The target is nitrogen regulatory protein P-II from bacteria, in a sequence that may be one domain of the protein, and the binder is an antibody Fv with a heavy and a light chain, each numbered sequentially.

Target sequence: MNEIKLHPLKKLEIILQGEHREFATDLLDRAGVKGYTIIGNLSGKGAHGMYEGHLMFNEDDVLIMIIAAVPPSLFDSLLEGFLPFFEAHSGVILVSDIQVGRLVKFMG

Starting design: VH: QVQLQQSGAELAKPGASVNLSCKASGYTFTNVFMHWVKQRPGQGLEWIGYIYVKYGFISYNQQFKDKATLTADKSSSTAYMQLSRLTYEDSSVYYCARRELILFPNEQLSEVWGTGTTVTVSS VL: DVLMTQIPLSLPVSLGDQASISCRSSQNLRLTETLTRLEWYLQKPGQSPKLLIYKASNRASGVPDRFSGSGSGTDFTLKISRVEAEDLGVYYCFQRGYAPYTFGSGTKLEIK

In silico complex, binder last:
């Protein structure tokens, strides 16, 4: 750890139905977020039955999670962009403060 | 530079429907919220709802959910609000307001209002 | 629905006076440490509303610095340090923290 420079970032975990993937990735791309990871085919339980998407039989109807580490300077803008989605559709955005190390020792 | 052209005044009978339009000019229409607001004569402002044009996401004030229907047509850069089952209480000025969500660092919010469409419901 | 209470309902002033308008929300409008979903609008006679303040304290583009917004999660104030004739009209606070979004009842700023 002392040999790795840590960078403070916000981690976003965005849980939504797969049919809305393009909205979420478009917003991240437009904000200048350089990368994100999509975890598909989720199951779980929510207060309003968000797990009903698990009963659907195509990939657009299942829950996904999009994980992105973003600079804090972009966070308010990203949150403003996601708020109308979560007013109209089920889903959640989980936010944590993280530090990310760049592993310069990794052999390329 | 951005302007919102609202449709002309509407005169309708109770029970009818009217379609109000709000056409944006000046640049891309798709990455905006189009809000609709009601103002009865001599009264304050009531938020009706919005549509996020690119993906058609809609949020309604519950009081208007059975009264108003919001749509948008990206190809014509026009947002629409249909008011149904009109009553005298629907006589008002109706505004559209465009709120751009530009995700550039340090950019201020952009919001443009139309000049309003007067709807008069009389028998 | 979130109730937005404005005080006063009418505010007679002389030009050059300071003016202060209060708005109280029945719900906390602070979404994050940096994001409070409270706005102020001015509707001049015969015109559409115009955004003055967003995020409780940020002036919209083109709004003079004599307008300032402040507030906590439920209690908000709009101040005009030196009223000019173009400032006359009805001021509304507006919350976007909870759907349905709601306006206050308005405060009419008018000449004594």
């Amino acid at each position: 750890m002392n040999e790795i420079k840590l960078h403070p970032l916000k981690k976003l975990e965005i849980i939504l139905q797969g049919e809305h993937r393009e909205f979420a990735t478009d917003l991240l791309d437009r904000a200048g977020v350089k990368g994100y990871t999509i975890i598909g085919n989720l199951s779980g339980k929510g207060a309003h039955g968000m797990y009903e998407g698990h009963l659907m039989f195509n990939e657009d109807d299942v829950l996904i999670m999009i994980i992105a580490a973003v600079p804090p300077s972009l966070f308010d803008s990203l949150l403003e962009g996601f708020l109308p989605f979560f007013e109209a559709h089920s889903g959640v955005i989980l936010v944590s403060d993280i530090q990310v190390g760049r592993l310069v020792k990794f052999m390329g | 530079q951005v302007q919102l052209q609202q449709s002309g005044a509407e005169l309708a009978k109770p029970g009818a429907s009217v379609n109000l339009s709000c056409k944006a000019s000046g640049y891309t229409f798709t990455n905006v919220f189009m809000h609709w607001v009601k103002q009865r004569p001599g009264q304050g402002l009531e938020w009706i709802g919005y549509i996020y044009v690119k993906y058609g996401f809609i949020s309604y004030n519950q009081q208007f959910k059975d009264k108003a229907t919001l749509t948008a047509d990206k190809s014509s850069s026009t947002a629409y609000m249909q008011l149904s089952r009109l009553t005298y209480e629907d006589s008002s000025v109706y505004y559209c307001a465009r709120r751009e969500l530009i995700l550039f660092p340090n950019e201020q919010l952009s919001e443009v209002w139309g000049t309003g469409t007067t709807v008069t419901v009389s028998s | 629905d979130v109730l937005m209470t404005q005080i006063p309902l009418s505010l007679p002033v002389s030009l050059g006076d300071q003016a202060s308008i209060s708005c109280r929300s029945s719900q906390n409008l602070r979404l994050t440490e940096t994001l409070t979903r409270l706005e102020w609008y001015l509707q001049k006679p015969g015109q559409s509303p115009k955004l003055l303040i967003y995020k409780a304290s940020n002036r919209a583009s083109g709004v003079p610095d004599r307008f300032s917004g402040s507030g906590s999660g439920t209690d908000f104030t709009l101040k005009i340090s030196r009223v000019e004739a173009e400032d006359l009209g009805v001021y509304y606070c507006f919350q976007r923290g909870y759907a349905p979004y709601t306006f206050g009842s308005g405060t009419k700023l008018e000449i004594k």

Every structure here is a computed model, and each verdict on binding comes from scoring the interface in such models, not from an experiment; whether any of these designs really binds is unknown.

The first round made two edits in the heavy chain: Y to K at position 52, in CDR-H2, and L to R at position 103, in CDR-H3. Predicted binding was weaker, so the starting design remained the current lead. Y52 had been lying against the target's F23, while L103 made only slight contact with S77. Neither new side chain was placed confidently, so the model cannot show what replaced those contacts. A likely factor is the loss of an aromatic partner for F23, though the two edits were not separated.

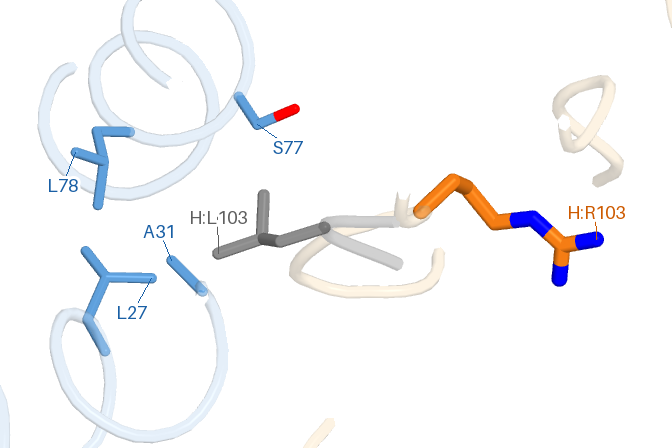
Heavy L to R at position 103, with the old side chain in gray, the new one in orange and target residues L27, A31, S77 and L78 in blue. Dashes in these pictures mark polar contacts in a single prediction; the text goes by what most predictions agree on, which may be fewer bonds.

The next round changed heavy Y to D at position 52 and light Y to L at position 101, in CDR-L3. The calculation disfavored the pair, and neither edit was kept. Heavy Y52 again gave up its contact with the target's F23. Light Y101 had both touched and hydrogen-bonded E87, and leucine has no polar group to replace that bond. Both new side chains were modelled without confidence, so the division of blame is open.

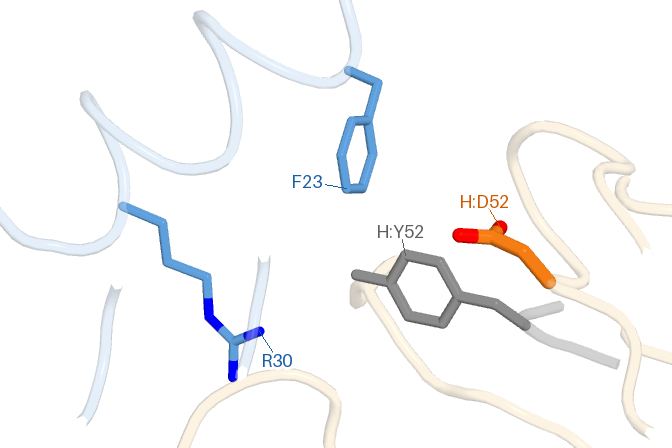
Heavy Y to D at position 52, with target residues F23 and R30.

Then came heavy L to N at position 101, in CDR-H3, together with light A to L at position 99, in CDR-L3. This version scored above the starting design and became the current lead. Heavy L101 had rested on the target's G81; N101 made only light contact with L27, R30 and G81. On the light chain, A99 had no lasting contact, whereas L99 reached E87. Elsewhere, heavy Y55 gained contact with E22, light K55 formed a salt bridge with E80, and heavy K54 no longer sat near the like-charged R30. The larger L99 side chain may have helped, but the gain belongs to the pair.

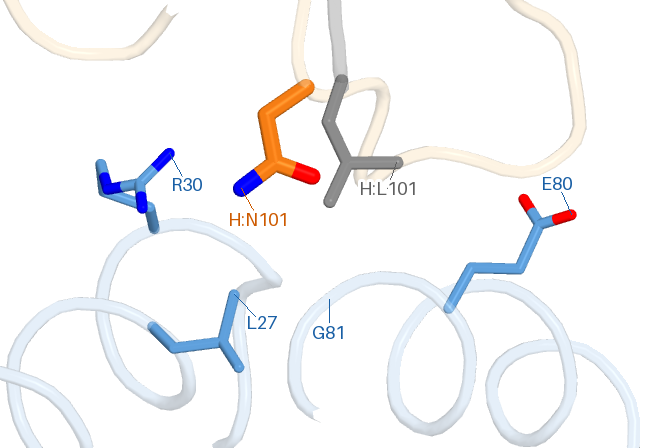
Heavy L to N at position 101, with target residues L27, R30, E80 and G81.

Two neighbors in CDR-H3 were edited next: heavy I to L at position 102 and heavy F to L at position 104. Predicted binding was stronger, and both leucines were carried forward. I102 had only brushed the target's S77, while L102 settled against L27, R30, A31 and S77. F104 had covered R30 and A31; L104 kept only A31. Heavy N101 also gained hydrogen bonds to R30 and to the backbone of G81. The broader nonpolar contact at 102 probably contributed, though the edit at 104 cannot be discounted.

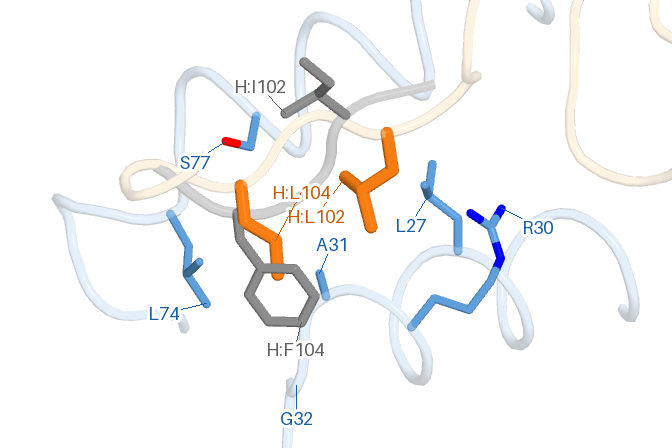
Heavy I to L at position 102 and F to L at position 104, with target residues L27, R30, A31, G32, L74 and S77.

The following round went to CDR-H2, with heavy Y to D at position 55 and heavy F to T at position 57. The score was essentially level, and the current lead stayed in place. Y55 had touched the target's E22 and F23 and hydrogen-bonded D26; D55 retained only faint contact with F23. F57 had covered F23, F85 and H89, whereas T57 kept H89 alone, adding a hydrogen bond to it. Light Y101 regained contact with E87, but heavy Y52 lost a hydrogen bond to R30 and N101 lost its bond to the G81 backbone. So many losses would suggest a poorer result, and the contacts do not explain why the score held.

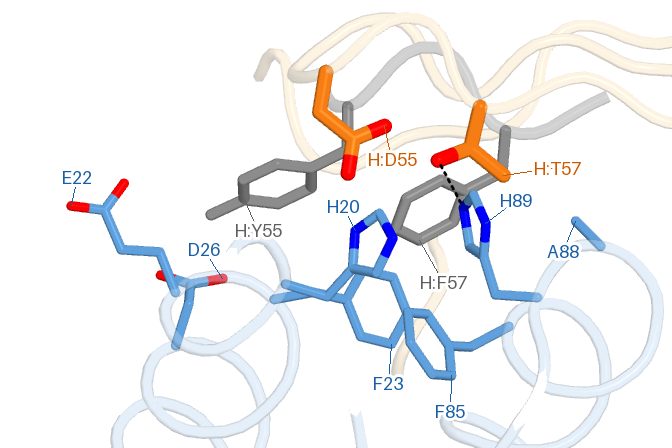
Heavy F to T at position 57 and Y to D at position 55, with target residues H20, E22, F23, D26, F85, A88 and H89.

Next, heavy L became R at position 102 and light L became S at position 99. Predicted binding was far weaker, and the edits were dropped. Heavy L102 had been in contact with the target's L27, R30, A31 and S77, and light L99 with E87; neither replacement held a steady contact. Heavy L103 moved onto L27 and A31, and the backbone of N101 bonded R30, but the N101 side chain lost its bonds to R30 and the G81 backbone. A positive charge near R30 is a plausible part of the problem, alongside the lost nonpolar contact.

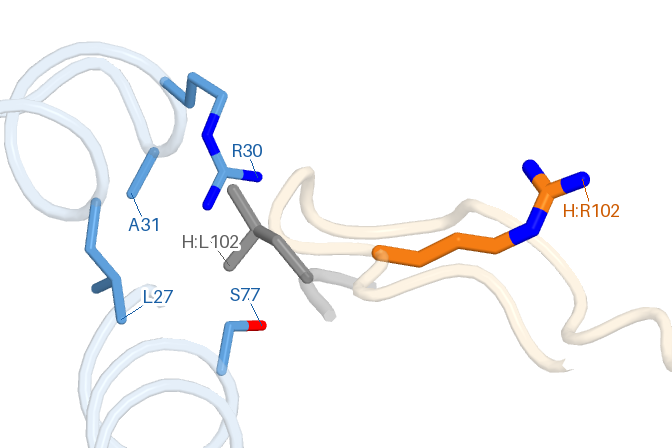
Heavy L to R at position 102, with target residues L27, R30, A31 and S77.

Another round paired heavy Y to E at position 50, in CDR-H2, with light Y to Q at position 101. The result was about equal to the current lead, which was retained. Heavy Y50 had touched the target's P84 and hydrogen-bonded E87; E50 instead placed a second negative charge near E87. Light Y101 lost its hydrogen bond to E87, and Q101 found no steady partner. The contacts predict a penalty that the score did not show.

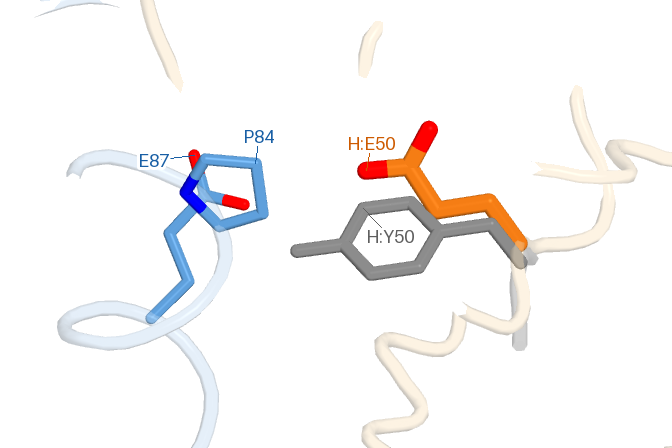
Heavy Y to E at position 50, with target residues P84 and E87.

CDR-H3 was edited again, with heavy N to L at position 101 and heavy L to D at position 102. This pair scored far below the current lead and was not adopted. L101 touched the target's G81 but could not replace N101's side-chain hydrogen bonds to R30 and the G81 backbone. D102 left the L27, R30, A31 and S77 surface and sat near the like-charged E80. Heavy L103 gained L27 and R30, and light R37 gained L83, while heavy L104, heavy P105 and light K55 lost contacts with A31, L74 and E80. Losing both the polar bonds at 101 and the nonpolar contact at 102 probably hurt, in proportions this round cannot give.

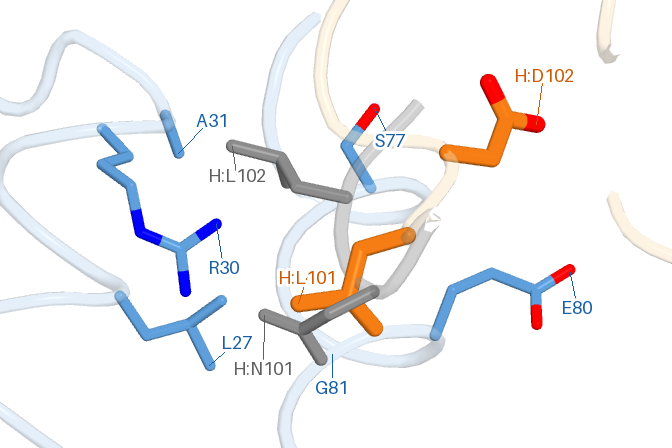
Heavy N to L at position 101 and L to D at position 102, with target residues L27, R30, A31, S77, E80 and G81.

In CDR-H2, heavy Y to R at position 52 was combined with heavy F to L at position 57. The calculation strongly disfavored the combination, leaving the current lead unchanged. Y52 had paired contact with the target's F23 with a hydrogen bond to R30; R52 lost both and brought like charge toward R30. L57 still covered F23 and F85, and added P84, but gave up H89. The salt bridge from heavy K54 to D26 also disappeared, as did N101's bond to the G81 backbone. The loss of the aromatic ring at 52 again looks costly, though 57 changed too.

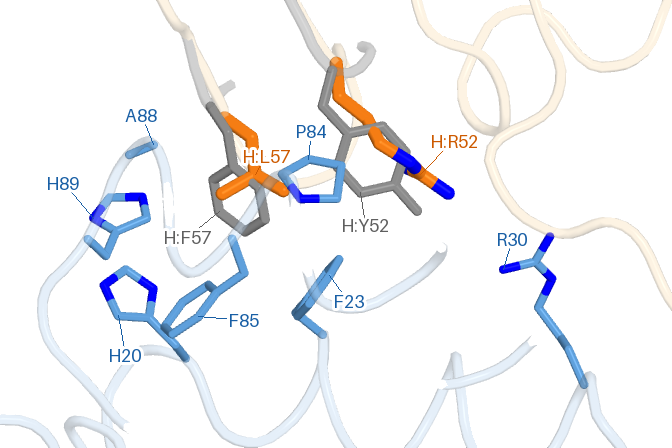
Heavy F to L at position 57 and Y to R at position 52, with target residues H20, F23, R30, P84, F85, A88 and H89.

Heavy N to D at position 31, in CDR-H1, was then tried with heavy Y to I at position 55. Predicted binding was weaker, and neither edit was kept. N31 had hydrogen-bonded and touched the target's R30. D31 formed a salt bridge there, but also sat near the negative D26. I55 held on to F23 while losing E22 and the hydrogen bond to D26. Repulsion from D26 may have offset the new salt bridge, but the change at 55 is an equally open explanation.

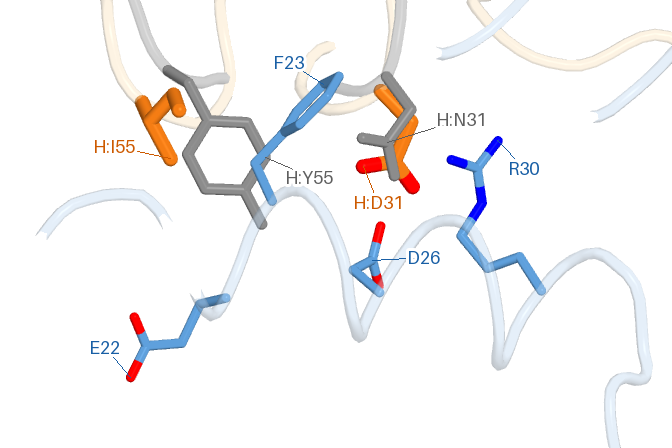
Heavy Y to I at position 55 and N to D at position 31, with target residues E22, F23, D26 and R30.

A further round took heavy Y to H at position 50 and light K to N at position 55, in CDR-L2. There was no real change in the score, so the current lead stood. H50 made only slight contact with the target's P84 and E87, where Y50 had been firmly engaged. Light N55, uncharged, lost the salt bridge to E80. Heavy Y55 also lost its bond to D26, while heavy S59 gained one to E87, which may have compensated in part.

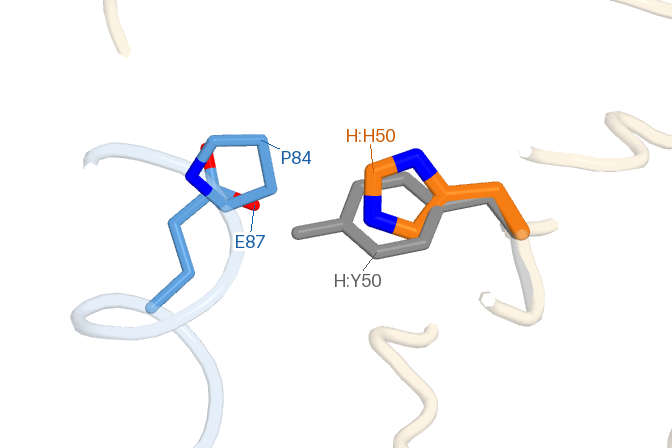
Heavy Y to H at position 50, with target residues P84 and E87.

Two CDR-L1 edits followed: light L to G at position 31 and light L to N at position 35. They scored below the current lead and were set aside. L31 had rested on the target's L79, a contact glycine has no side chain to make. L35 had covered D76 and E80; N35 only grazed them. Light T32 lost its hydrogen bond to D76 and K55 its salt bridge to E80, despite new contacts from R37 to L83 and Y101 to E87. Reduced nonpolar surface is the likeliest reason, with the two positions unresolved.

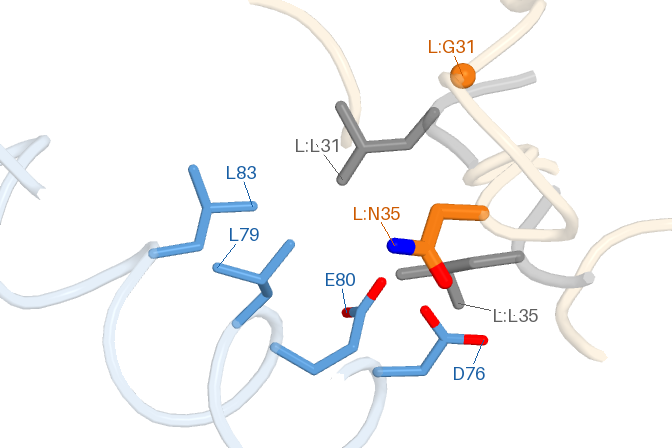
Light L to N at position 35 and L to G at position 31, with target residues D76, L79, E80 and L83.

Aromatic side chains entered CDR-H3 next, as heavy L to W at position 102 and heavy L to F at position 104. Predicted binding was weaker, and the leucines remained. W102 kept the target's L27 and R30 and added G81, but lost A31 and S77. F104 gained R30 and S77 while keeping A31. Around them, heavy N31 lost its side-by-side contact with R30, and both Y52 and N101 lost hydrogen bonds to it. The added bulk may have disturbed that polar network.

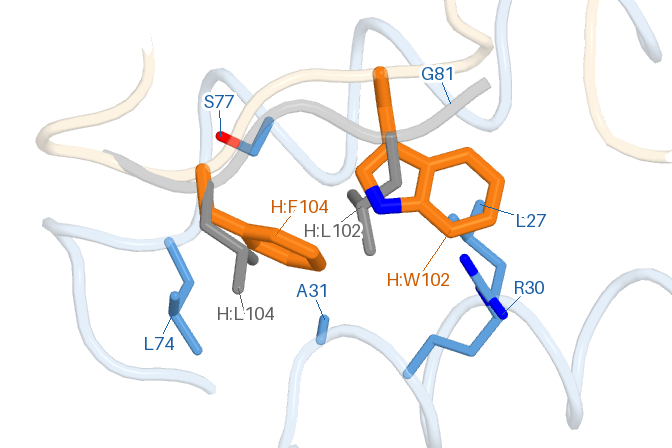
Heavy L to W at position 102 and L to F at position 104, with target residues L27, R30, A31, L74, S77 and G81.

Heavy F to L at position 33, in CDR-H1, was paired with heavy N to H at position 101. This pair was favored by the calculation, and both edits entered the current lead. L33 kept F33's contact with the target's P84. H101 preserved N101's hydrogen bonds to R30 and the G81 backbone while adding contact with F23, L27 and G81. A side chain both polar and aromatic seems well suited here, although the edit at 33 shares the credit.

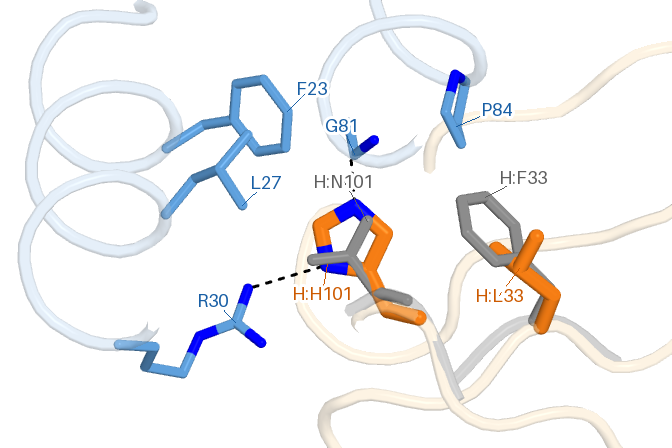
Heavy N to H at position 101 and F to L at position 33, with target residues F23, L27, R30, G81 and P84.

The next edits were heavy K to G at position 54, in CDR-H2, and heavy H to Y at position 101. The outcome fell below the current lead, which kept K54 and H101. G54 could not form K54's salt bridge with the target's D26. Y101 held F23, L27 and G81, reached P84 as well, and kept its bond to the G81 backbone, but lost the one to R30. The missing charge pair at D26 is a reasonable suspect, without being proved by this round.

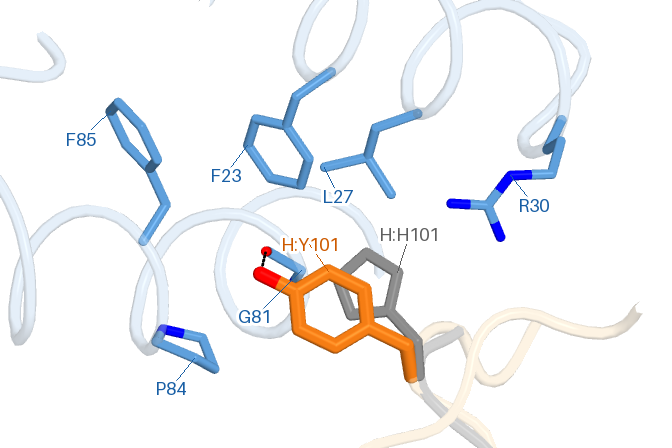
Heavy H to Y at position 101, with target residues F23, L27, R30, G81, P84 and F85.

In CDR-L1, light R became L at position 30 and light T became S at position 34. The score barely moved, and the current lead was unchanged. Position 30 had no steady contact with either residue. At 34, serine retained threonine's hydrogen bond to the target's D76, as expected from their shared hydroxyl group.

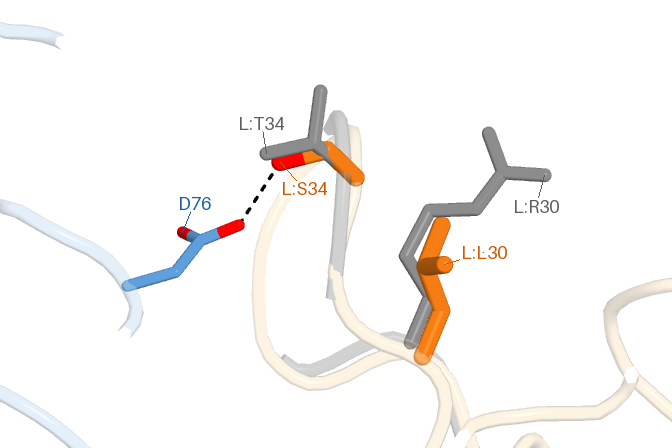
Light T to S at position 34 and R to L at position 30, with target residue D76.

One more round joined heavy F to A at position 57 with light R to H at position 37, in CDR-L1. Predicted binding was weaker, so F57 and R37 stayed. F57 had covered the target's F23, P84, F85, A88 and H89; A57 only skimmed P84 and A88. H37 exchanged R37's salt bridge with E80 for a hydrogen bond, and heavy N31 lost its bond to R30. The small alanine leaves much less nonpolar contact, but the light-chain edit may also have mattered.

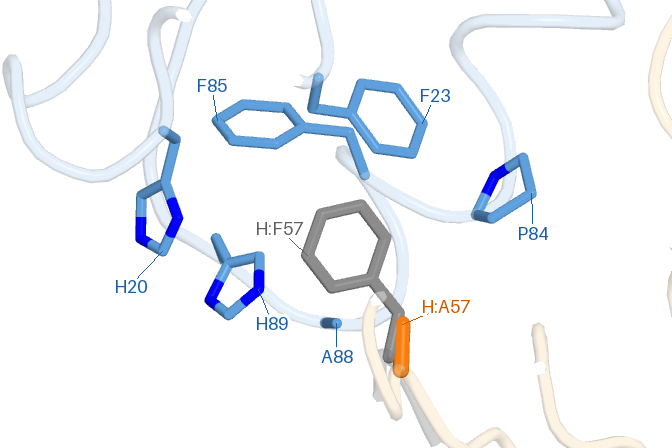
Heavy F to A at position 57, with target residues H20, F23, P84, F85, A88 and H89.

The run ended with the lead set when heavy L33 and H101 were adopted. It also carries heavy L102 and L104 and light L99, and its predicted binding is far stronger than the starting design's.

Final design: VH: QVQLQQSGAELAKPGASVNLSCKASGYTFTNVLMHWVKQRPGQGLEWIGYIYVKYGFISYNQQFKDKATLTADKSSSTAYMQLSRLTYEDSSVYYCARREHLLLPNEQLSEVWGTGTTVTVSS VL: DVLMTQIPLSLPVSLGDQASISCRSSQNLRLTETLTRLEWYLQKPGQSPKLLIYKASNRASGVPDRFSGSGSGTDFTLKISRVEAEDLGVYYCFQRGYLPYTFGSGTKLEIK

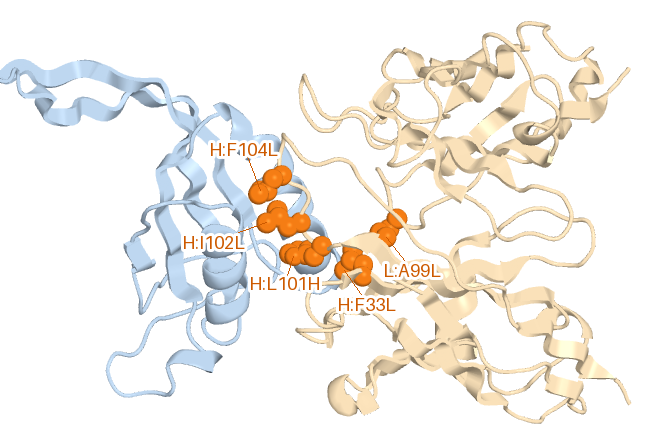
The whole final complex, with the target in pale blue, the binder in pale orange and the side chains that differ from the start as orange spheres.

Taken together, the predictions favor a binder that matches a mixed surface. Heavy position 102 wants a midsized nonpolar side chain against the target's L27, R30, A31 and S77: leucine was kept, while arginine, aspartate and tryptophan all appeared in weaker designs. Beside it, heavy 101 favors a polar side chain that can bond R30 and the G81 backbone, with histidine adding ring contact. Heavy Y52 is best left aromatic against F23, since lysine, aspartate and arginine each came with a loss. Every one of these edits had a partner, so these are consistent patterns rather than isolated effects.

Support is looser elsewhere. Heavy K54 and light R37 suit the acidic D26 and E80, and light L31 and L35 supply nonpolar contact; each was changed only once, in a weaker pair. Heavy F57 offers broad contact, yet threonine there, paired with an edit at 55, cost nothing clear. Heavy 50 and light 55 also look tolerant. What the predictions advise against is charge in place of leucine at heavy 102, loss of the ring at heavy 52, and trimming several nonpolar contacts at once.